# How Does an Antibody Fv Grip a Putative Phage Protein from *Xenorhabdus bovienii*?

What are the two partners? The target is a putative phage protein, possibly one domain of it, and the binder is an antibody Fv.

Target sequence: MKSLTLTIQKIIDIAKFAGLHIENQEIDTNAEFIIRKDVDVLQDDGSVYTGLVVFDAEYPEEGAMPIE

Starting binder, heavy chain then light chain: VH: QVQLLESGGKLVKPGGSLRLSCAASGFTFSDYHMIWIRQAPGKGLEWISYITADGSKKIYADSLMGRFTISRDNAKNSLYLQMNSLRTEDTAVYYCARENFSEDDPFGPSQGLGHWGQGTLVTVSS VL: DIVMTQSPLSLPVTPGEPASISCRSSQSVRKFAGYTFIEWYLQKPGQSPQLLIYLVSNRASGVPDRFSGSGSGTDFTLKISRVEAEDAGVYYCMQRDRRRYTFGGGTKVEIK

Folding the sequences together gives this model.
Amino acid sequence: MKSLTLTIQKIIDIAKFAGLHIENQEIDTNAEFIIRKDVDVLQDDGSVYTGLVVFDAEYPEEGAMPIE
Amino acid sequence: QVQLLESGGKLVKPGGSLRLSCAASGFTFSDYHMIWIRQAPGKGLEWISYITADGSKKIYADSLMGRFTISRDNAKNSLYLQMNSLRTEDTAVYYCARENFSEDDPFGPSQGLGHWGQGTLVTVSS
Amino acid sequence: DIVMTQSPLSLPVTPGEPASISCRSSQSVRKFAGYTFIEWYLQKPGQSPQLLIYLVSNRASGVPDRFSGSGSGTDFTLKISRVEAEDAGVYYCMQRDRRRYTFGGGTKVEIK
């Protein structure tokens, strides 16, 4: 199964490339987020999403977010 | 049945040290993050420390000033709290607790502290 | 540091009547992936705490449906639609942020 690992710095770089202004944050820009395909996530309305998600590699217990 | 049993609480003089244990049974201990929480007599709940399932990450309340160390031995299904430089304000019942997660939603968030031990009393007094 | 402030400190109730407990945070509670990490615990006399509510409004296993949680931002509420004698004890709200936990000061519910 394939996944993509992004650092916070890479996420910032992508946002700036898309034209967004990102204020400086005192965060660990080396922190990693993982995009993973074919994940089942139970949503607030009780339905099950299946698809791409992103989650925090350091704190996976915080849950995963659908990203289509 | 999930069970958590703390032990080691006793009377200790200020400046002393004490190690608490929490014996776990009825679940795969190495799959679960574990937490220490204390309650001074007649007072509310206070979080002390957190340890990840594999023991690789440990987090402490700032108020402890580096005096306590959390650890675990997954082969023995045991959680520990080493307490040094004890003060009278450390007098409390100490609980261990297990952070729950849903096996049916493994990418979902944790679901709170669903299982607590019965507590062990630590008294710090001259 | 986030502070969780509960009110009232003491709540005498007549059996069968509703009860409402407020929990307010000193700053907006963090959301992640649509989740807000607010929990409620009950400590009955002489017992260890037990989880009632997680993620603001989800009842833990075995918790009766007379317990409900709600709220957002800085204001969170636990409601008991019809208080029973077994509901006596001290109620704590709790906020979780990346493995750090902050409890409210507690609300003592007494049955008259």

Residues are numbered sequentially along each chain shown. Structures are modelled, and whether a mutation helps, harms or leaves binding alone is likewise computed, not measured.

Where does the binder sit? The site combines acidic target residues (D56, E58, E61, E62) with a strand surface around R36, V39, L42 and F55, plus a turn at G63 and A64. In the starting model, heavy-chain K57 pairs with target E58, and light-chain R99 with E58 and E61. Heavy-chain F107 covers R36, V39 and F55, while light-chain F32 and F37 lie against E62. This start is the first reference.

## 1. Heavy-chain H33R and K57Y with light-chain F32N and F37K

What verdict would you give heavy-chain H33R and K57Y plus light-chain F32N and F37K for binding the target?

Unfavourable; predicted binding falls sharply, and the reference stays. In the reference, K57 pairs with target E58, F32 touches F33 and E62, and F37 touches E62. The variant has no reliably modelled placement, so its contacts cannot explain the drop. One possible factor is that K57Y gives up a positive charge facing an acid.

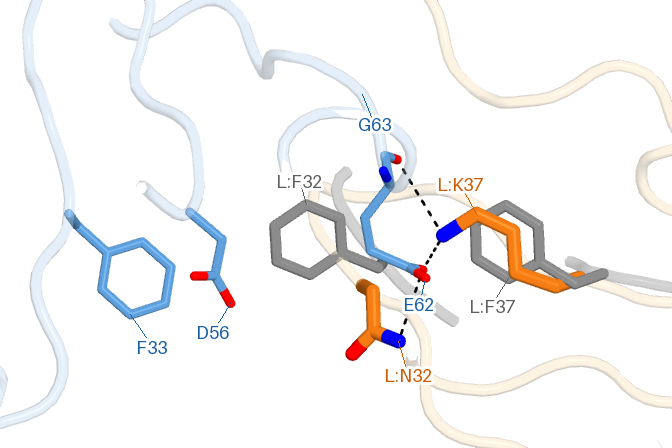
Light-chain F32N and F37K near target F33, D56, E62 and G63, with old side chains gray, new ones orange and target residues blue. Throughout, dashed lines are the polar contacts of just the one model drawn; a bond that most other predictions lack is treated as absent in the text.

## 2. Heavy-chain D105E and G108Q

I'm worried heavy-chain D105E and G108Q might wreck binding. Should I be?

No, the pair is predicted to enhance it, and this variant becomes the reference. D105 bonds to the backbone of target L42; E105 bonds instead to the backbone of D40, though its negative charge sits near that acid. G108 has little contact, whereas Q108 rests on L42. F107 gives up R36, V39 and F55, while F101 gains P60 and E61. Q108 probably helps by supplying a side chain where glycine has none, but the two mutations are not separated.

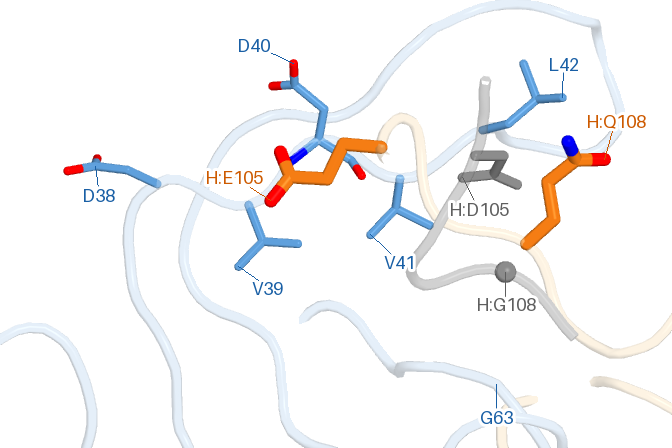
Heavy-chain D105E and G108Q near target D38, V39, D40, V41, L42 and G63.

## 3. Heavy-chain F101W and F107Y with light-chain F32R

Does the variant with heavy-chain F101W and F107Y and light-chain F32R enhance binding of the binder to the target?

Yes, it is predicted to enhance binding, and it becomes the reference. W101 keeps F101's contacts with target P60 and E61. Y107 hydrogen-bonds to R36 and lies against R36, V39, F55 and A64. R32 replaces an aromatic contact with salt bridges to D56 and E62. Positive charge between two acids is a plausible benefit, though credit is shared among three mutations.

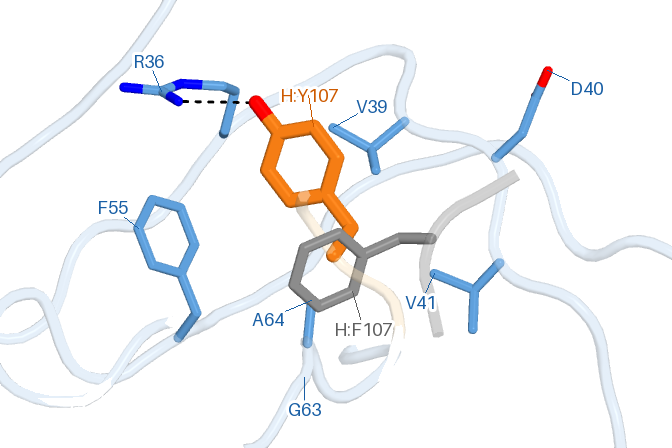
Heavy-chain F107Y near target R36, V39, D40, V41, F55, G63 and A64.

## 4. Heavy-chain Q108R with light-chain F37H and R99L

What verdict would you give heavy-chain Q108R with light-chain F37H and R99L for binding the target?

Unfavourable; binding is predicted to go down, and the reference stays. R99 forms salt bridges with target E58 and E61; L99 still touches Y59 and E61 but has no charge to offer. H37 keeps contact with E62 and bonds to its backbone, while R108 has only slight contact. The lost charge pairing is a likely cause, but not an isolated one.

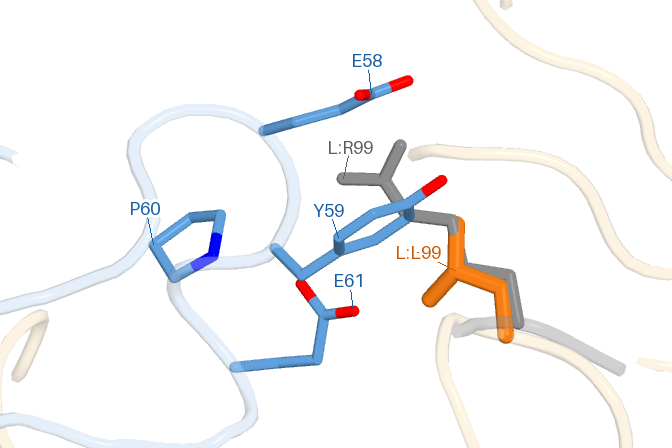
Light-chain R99L near target E58, Y59, P60 and E61.

## 5. Light-chain A33G and R98V

I'm worried light-chain A33G and R98V might wreck binding. Should I be?

No, the pair is predicted to leave binding about where it was, so the reference stays. G33 only grazes target A64, which A33 touches more fully. V98 keeps R98's contact with Y59 and adds E62. R98 has no salt bridge in the reference, which may be why losing its charge costs little here.

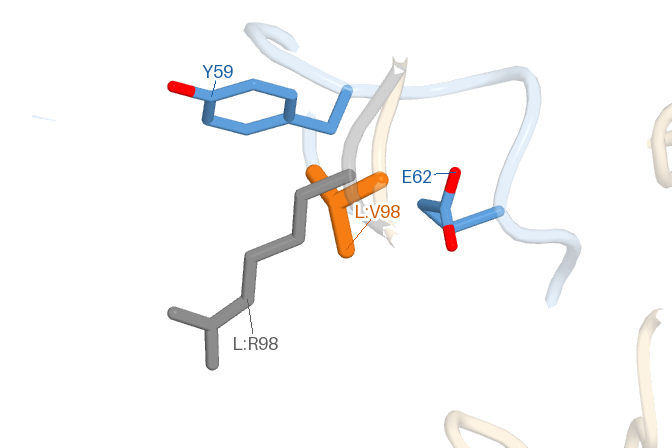
Light-chain R98V near target Y59 and E62, with the old binder laid onto the new pose.

## 6. Heavy-chain Y107Q and S110D with light-chain R99I

Does the variant with heavy-chain Y107Q and S110D and light-chain R99I enhance binding of the binder to the target?

No, it is predicted to reduce binding, and the reference stays. Q107 keeps the hydrogen bond to target R36 but loses Y107's contacts with A64. D110 retains the backbone bond to E61. I99 merely grazes E61, with R99's salt bridges to E58 and E61 gone. Losing that positive charge plausibly hurts, as may placing a new acid near E61.

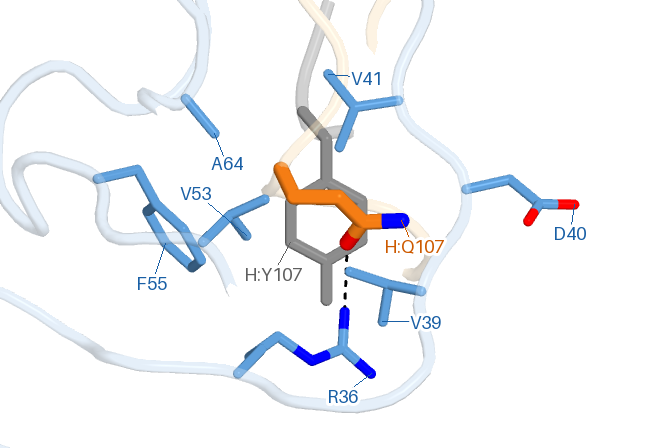
Heavy-chain Y107Q near target R36, V39, D40, V41, V53, F55 and A64.

## 7. Heavy-chain Y107S with light-chain G34A

What verdict would you give heavy-chain Y107S with light-chain G34A for binding the target?

Unfavourable; binding is predicted to go down, and the reference stays. Y107 covers target R36, V39, F55 and A64. S107 keeps the backbone bond to A64 and gains one to the backbone of D40, but loses that coverage. A34, like G34, has little contact. Serine is probably too small to replace the tyrosine ring.

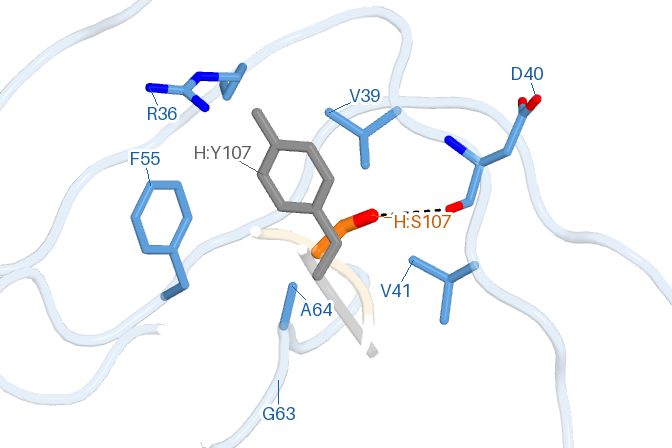
Heavy-chain Y107S near target R36, V39, D40, V41, F55, G63 and A64.

## 8. Heavy-chain Y107S with light-chain A33I and Y35H

I'm worried heavy-chain Y107S with light-chain A33I and Y35H might wreck binding. Should I be?

Yes, binding is predicted to worsen greatly, and the reference stays. S107 again loses Y107's broad contact, and this time the backbone bond to target A64 goes too. I33 touches A64 and M65, while H35 has only slight contact, as Y35 does. The small serine is again a likely weakness; the shares of I33 and H35 are unknown.

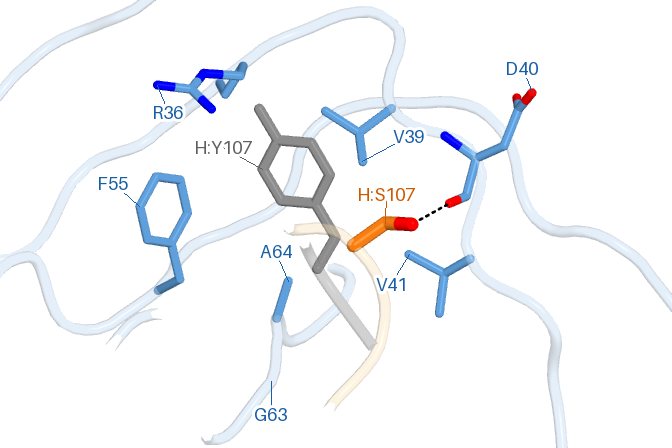
Heavy-chain Y107S, here alongside light-chain A33I and Y35H, near target R36, V39, D40, V41, F55, G63 and A64.

## 9. Heavy-chain K57S and W101N

Does the variant with heavy-chain K57S and W101N enhance binding of the binder to the target?

No, it is predicted to reduce binding, and the reference stays. K57 pairs with target E58, and W101 lies against P60 and E61; neither S57 nor N101 keeps a steady contact. The variant plausibly suffers from losing both a positive charge and a large aromatic surface, though the two losses cannot be weighed separately.

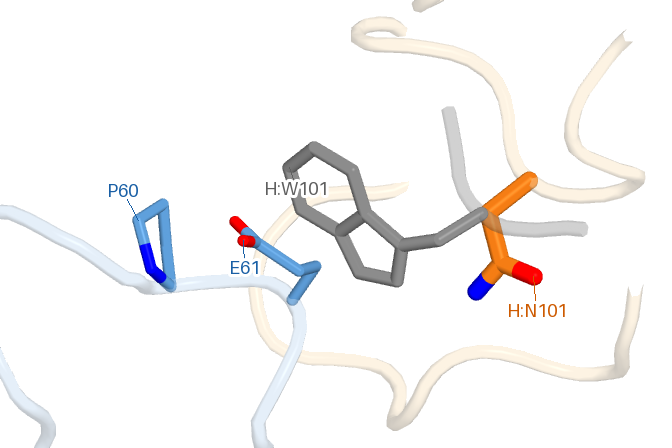
Heavy-chain W101N near target P60 and E61.

## 10. Heavy-chain Y107L and Q108K with light-chain A33N and F37W

What verdict would you give heavy-chain Y107L and Q108K with light-chain A33N and F37W for binding the target?

Unfavourable; predicted binding falls sharply, and the reference stays. L107 still covers target R36, V39 and F55 but loses the hydrogen bond to R36, which leucine's nonpolar side chain cannot make. K108 has no steady contact. N33 bonds to the backbone of E62 and G63, and W37 keeps F37's contact with E62. These gains do not offset the drop, whose source stays unresolved.

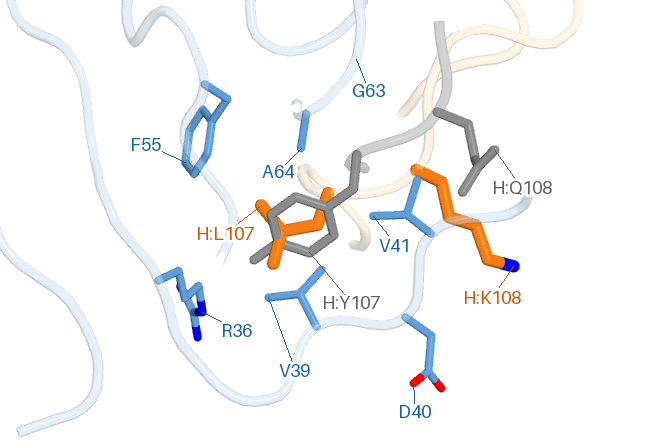
Heavy-chain Y107L and Q108K near target R36, V39, D40, V41, F55, G63 and A64.

## 11. Heavy-chain Y50F with light-chain Y35Q

I'm worried heavy-chain Y50F with light-chain Y35Q might wreck binding. Should I be?

Yes, binding is predicted to worsen, and the reference stays. Y50 only grazes target E61, and F50 loses even that. Q35 gains a bond to the backbone of A64. Meanwhile, the unmutated Y107 loses its bonds to R36 and A64. That disturbance may outweigh the new bond, but the contacts do not show which mutation causes it.

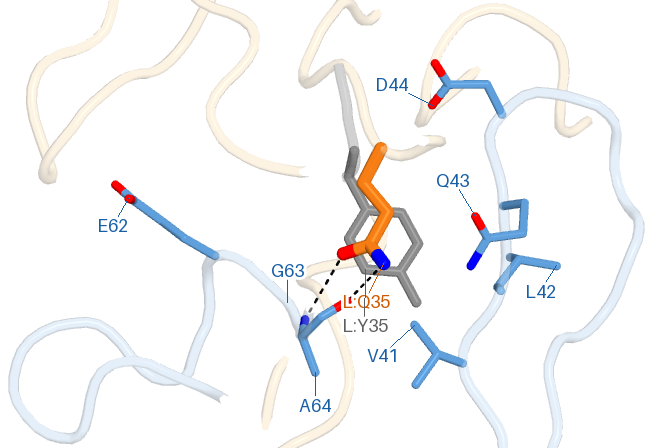
Light-chain Y35Q near target V41, L42, Q43, D44, E62, G63 and A64, with the old binder laid onto the new pose.

## 12. Heavy-chain Y50R with light-chain A33W and R98I

Does the variant with heavy-chain Y50R and light-chain A33W and R98I enhance binding of the binder to the target?

No, it is predicted to reduce binding greatly, and the reference stays. R50 gains a salt bridge with target E61, W33 reaches F33 and M65, and I98 trades Y59 for E62. Yet R99 loses its contacts with E58. Bulky W33 may disturb the fit around it, but that remains a guess in a triple change.

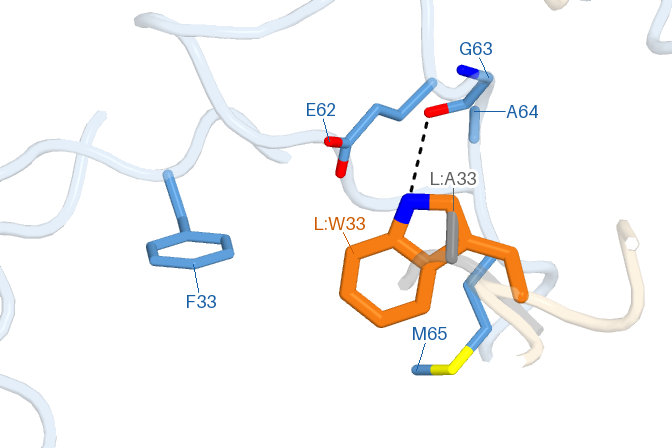
Light-chain A33W near target F33, E62, G63, A64 and M65.

## 13. Heavy-chain Q108N with light-chain R98V and R99D

What verdict would you give heavy-chain Q108N with light-chain R98V and R99D for binding the target?

Unfavourable; predicted binding falls sharply, and the reference stays. N108 bonds to the backbone of target L42, and V98 keeps contact with Y59. D99 bonds to Y59 but forfeits R99's salt bridges with E58 and E61. Placing a negative charge near those acids is the likeliest problem, though the mutations are not tested apart.

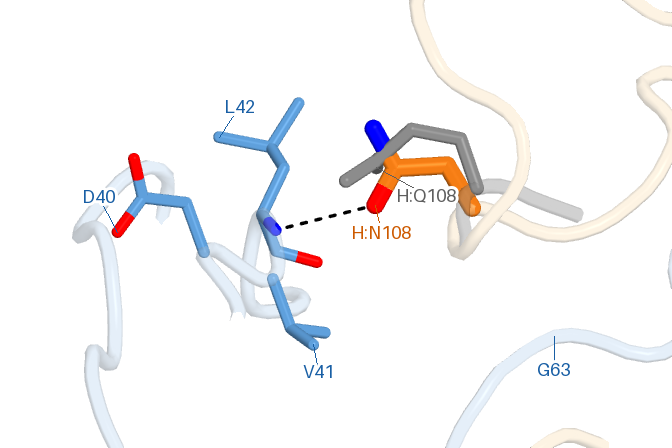
Heavy-chain Q108N near target D40, V41, L42 and G63.

## 14. Heavy-chain W101R with light-chain R32F and A33M

I'm worried heavy-chain W101R with light-chain R32F and A33M might wreck binding. Should I be?

Yes, binding is predicted to worsen greatly, and the reference stays. R101 has no steady contact, whereas W101 lies against target P60 and E61. F32 touches F33 and E62 but cannot form R32's salt bridges with D56 and E62. M33 gains contacts with F33, V54 and M65. The lost charge pairs plausibly matter more than this added greasy contact.

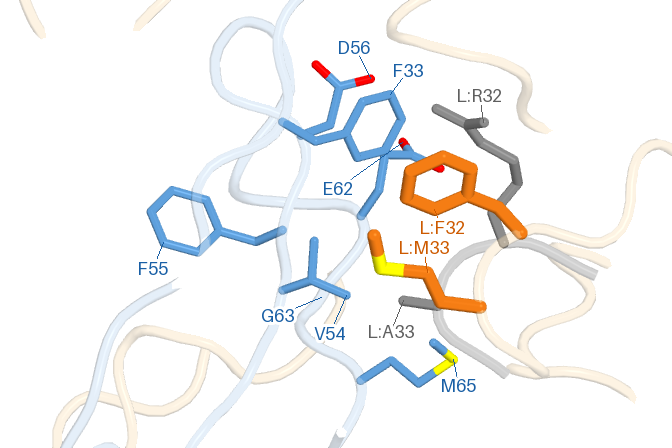
Light-chain A33M and R32F near target F33, V54, F55, D56, E62, G63 and M65.

## 15. Heavy-chain T52I and P106R with light-chain F37W and R98Q

Does the variant with heavy-chain T52I and P106R and light-chain F37W and R98Q enhance binding of the binder to the target?

Yes, it is predicted to enhance binding, and it becomes the reference. W37 keeps F37's contact with target E62, and Q98 keeps R98's contact with Y59. I52 has no steady contact, and R106 sits near the like-charged R36. The unmutated Q108 now bonds to the backbone of D40 and L42, a plausible source of the gain, but the contacts do not reveal which mutation brings it about.

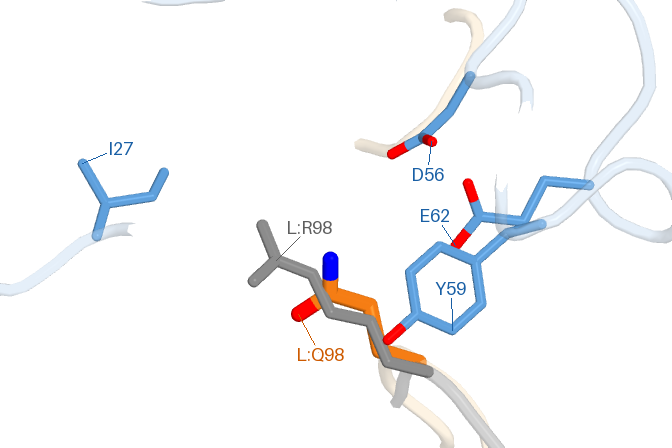
Light-chain R98Q near target I27, D56, Y59 and E62.

## Which design stands at the end?

The last variant is the overall best, with predicted binding far above the start.

Final binder, heavy chain then light chain: VH: QVQLLESGGKLVKPGGSLRLSCAASGFTFSDYHMIWIRQAPGKGLEWISYIIADGSKKIYADSLMGRFTISRDNAKNSLYLQMNSLRTEDTAVYYCARENWSEDERYQPSQGLGHWGQGTLVTVSS VL: DIVMTQSPLSLPVTPGEPASISCRSSQSVRKRAGYTWIEWYLQKPGQSPQLLIYLVSNRASGVPDRFSGSGSGTDFTLKISRVEAEDAGVYYCMQRDQRRYTFGGGTKVEIK

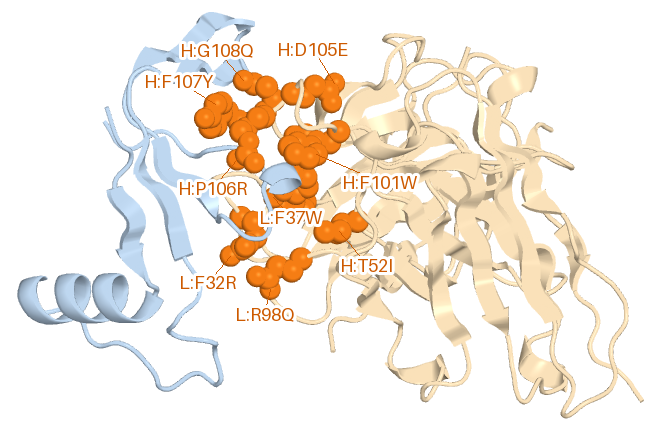
The whole final complex, with the target pale blue, the binder pale orange and the side chains that differ from the start shown as orange spheres.

## What does this target want from a binder?

The predictions favor positive charge facing the acidic patch. Light-chain R99 serves E58 and E61, and every variant that replaces it fares worse. Light-chain R32 serves D56 and E62, and heavy-chain K57 serves E58. Extra charge is no guarantee: Y50R gains a salt bridge within a much weaker variant.

Heavy-chain position 107 favors tyrosine, which combines aromatic cover over R36, V39 and F55 with a hydrogen bond to R36. Glutamine, serine and leucine each lose part of this. Position 101 favors a large aromatic against P60 and E61, and position 108 favors glutamine near D40 and L42.

Light-chain position 33 is best kept small: glycine is tolerated, while larger replacements appear only in much weaker variants. Position 98 tolerates uncharged side chains in some combinations. At position 37, tryptophan appears in both a weaker and a stronger variant, so its own effect is open.

What should be avoided? Above all, acids beside E58 and E61, and small or polar replacements for the key aromatics. Because every variant combines mutations, these remain predicted tendencies, not proven rules for single positions.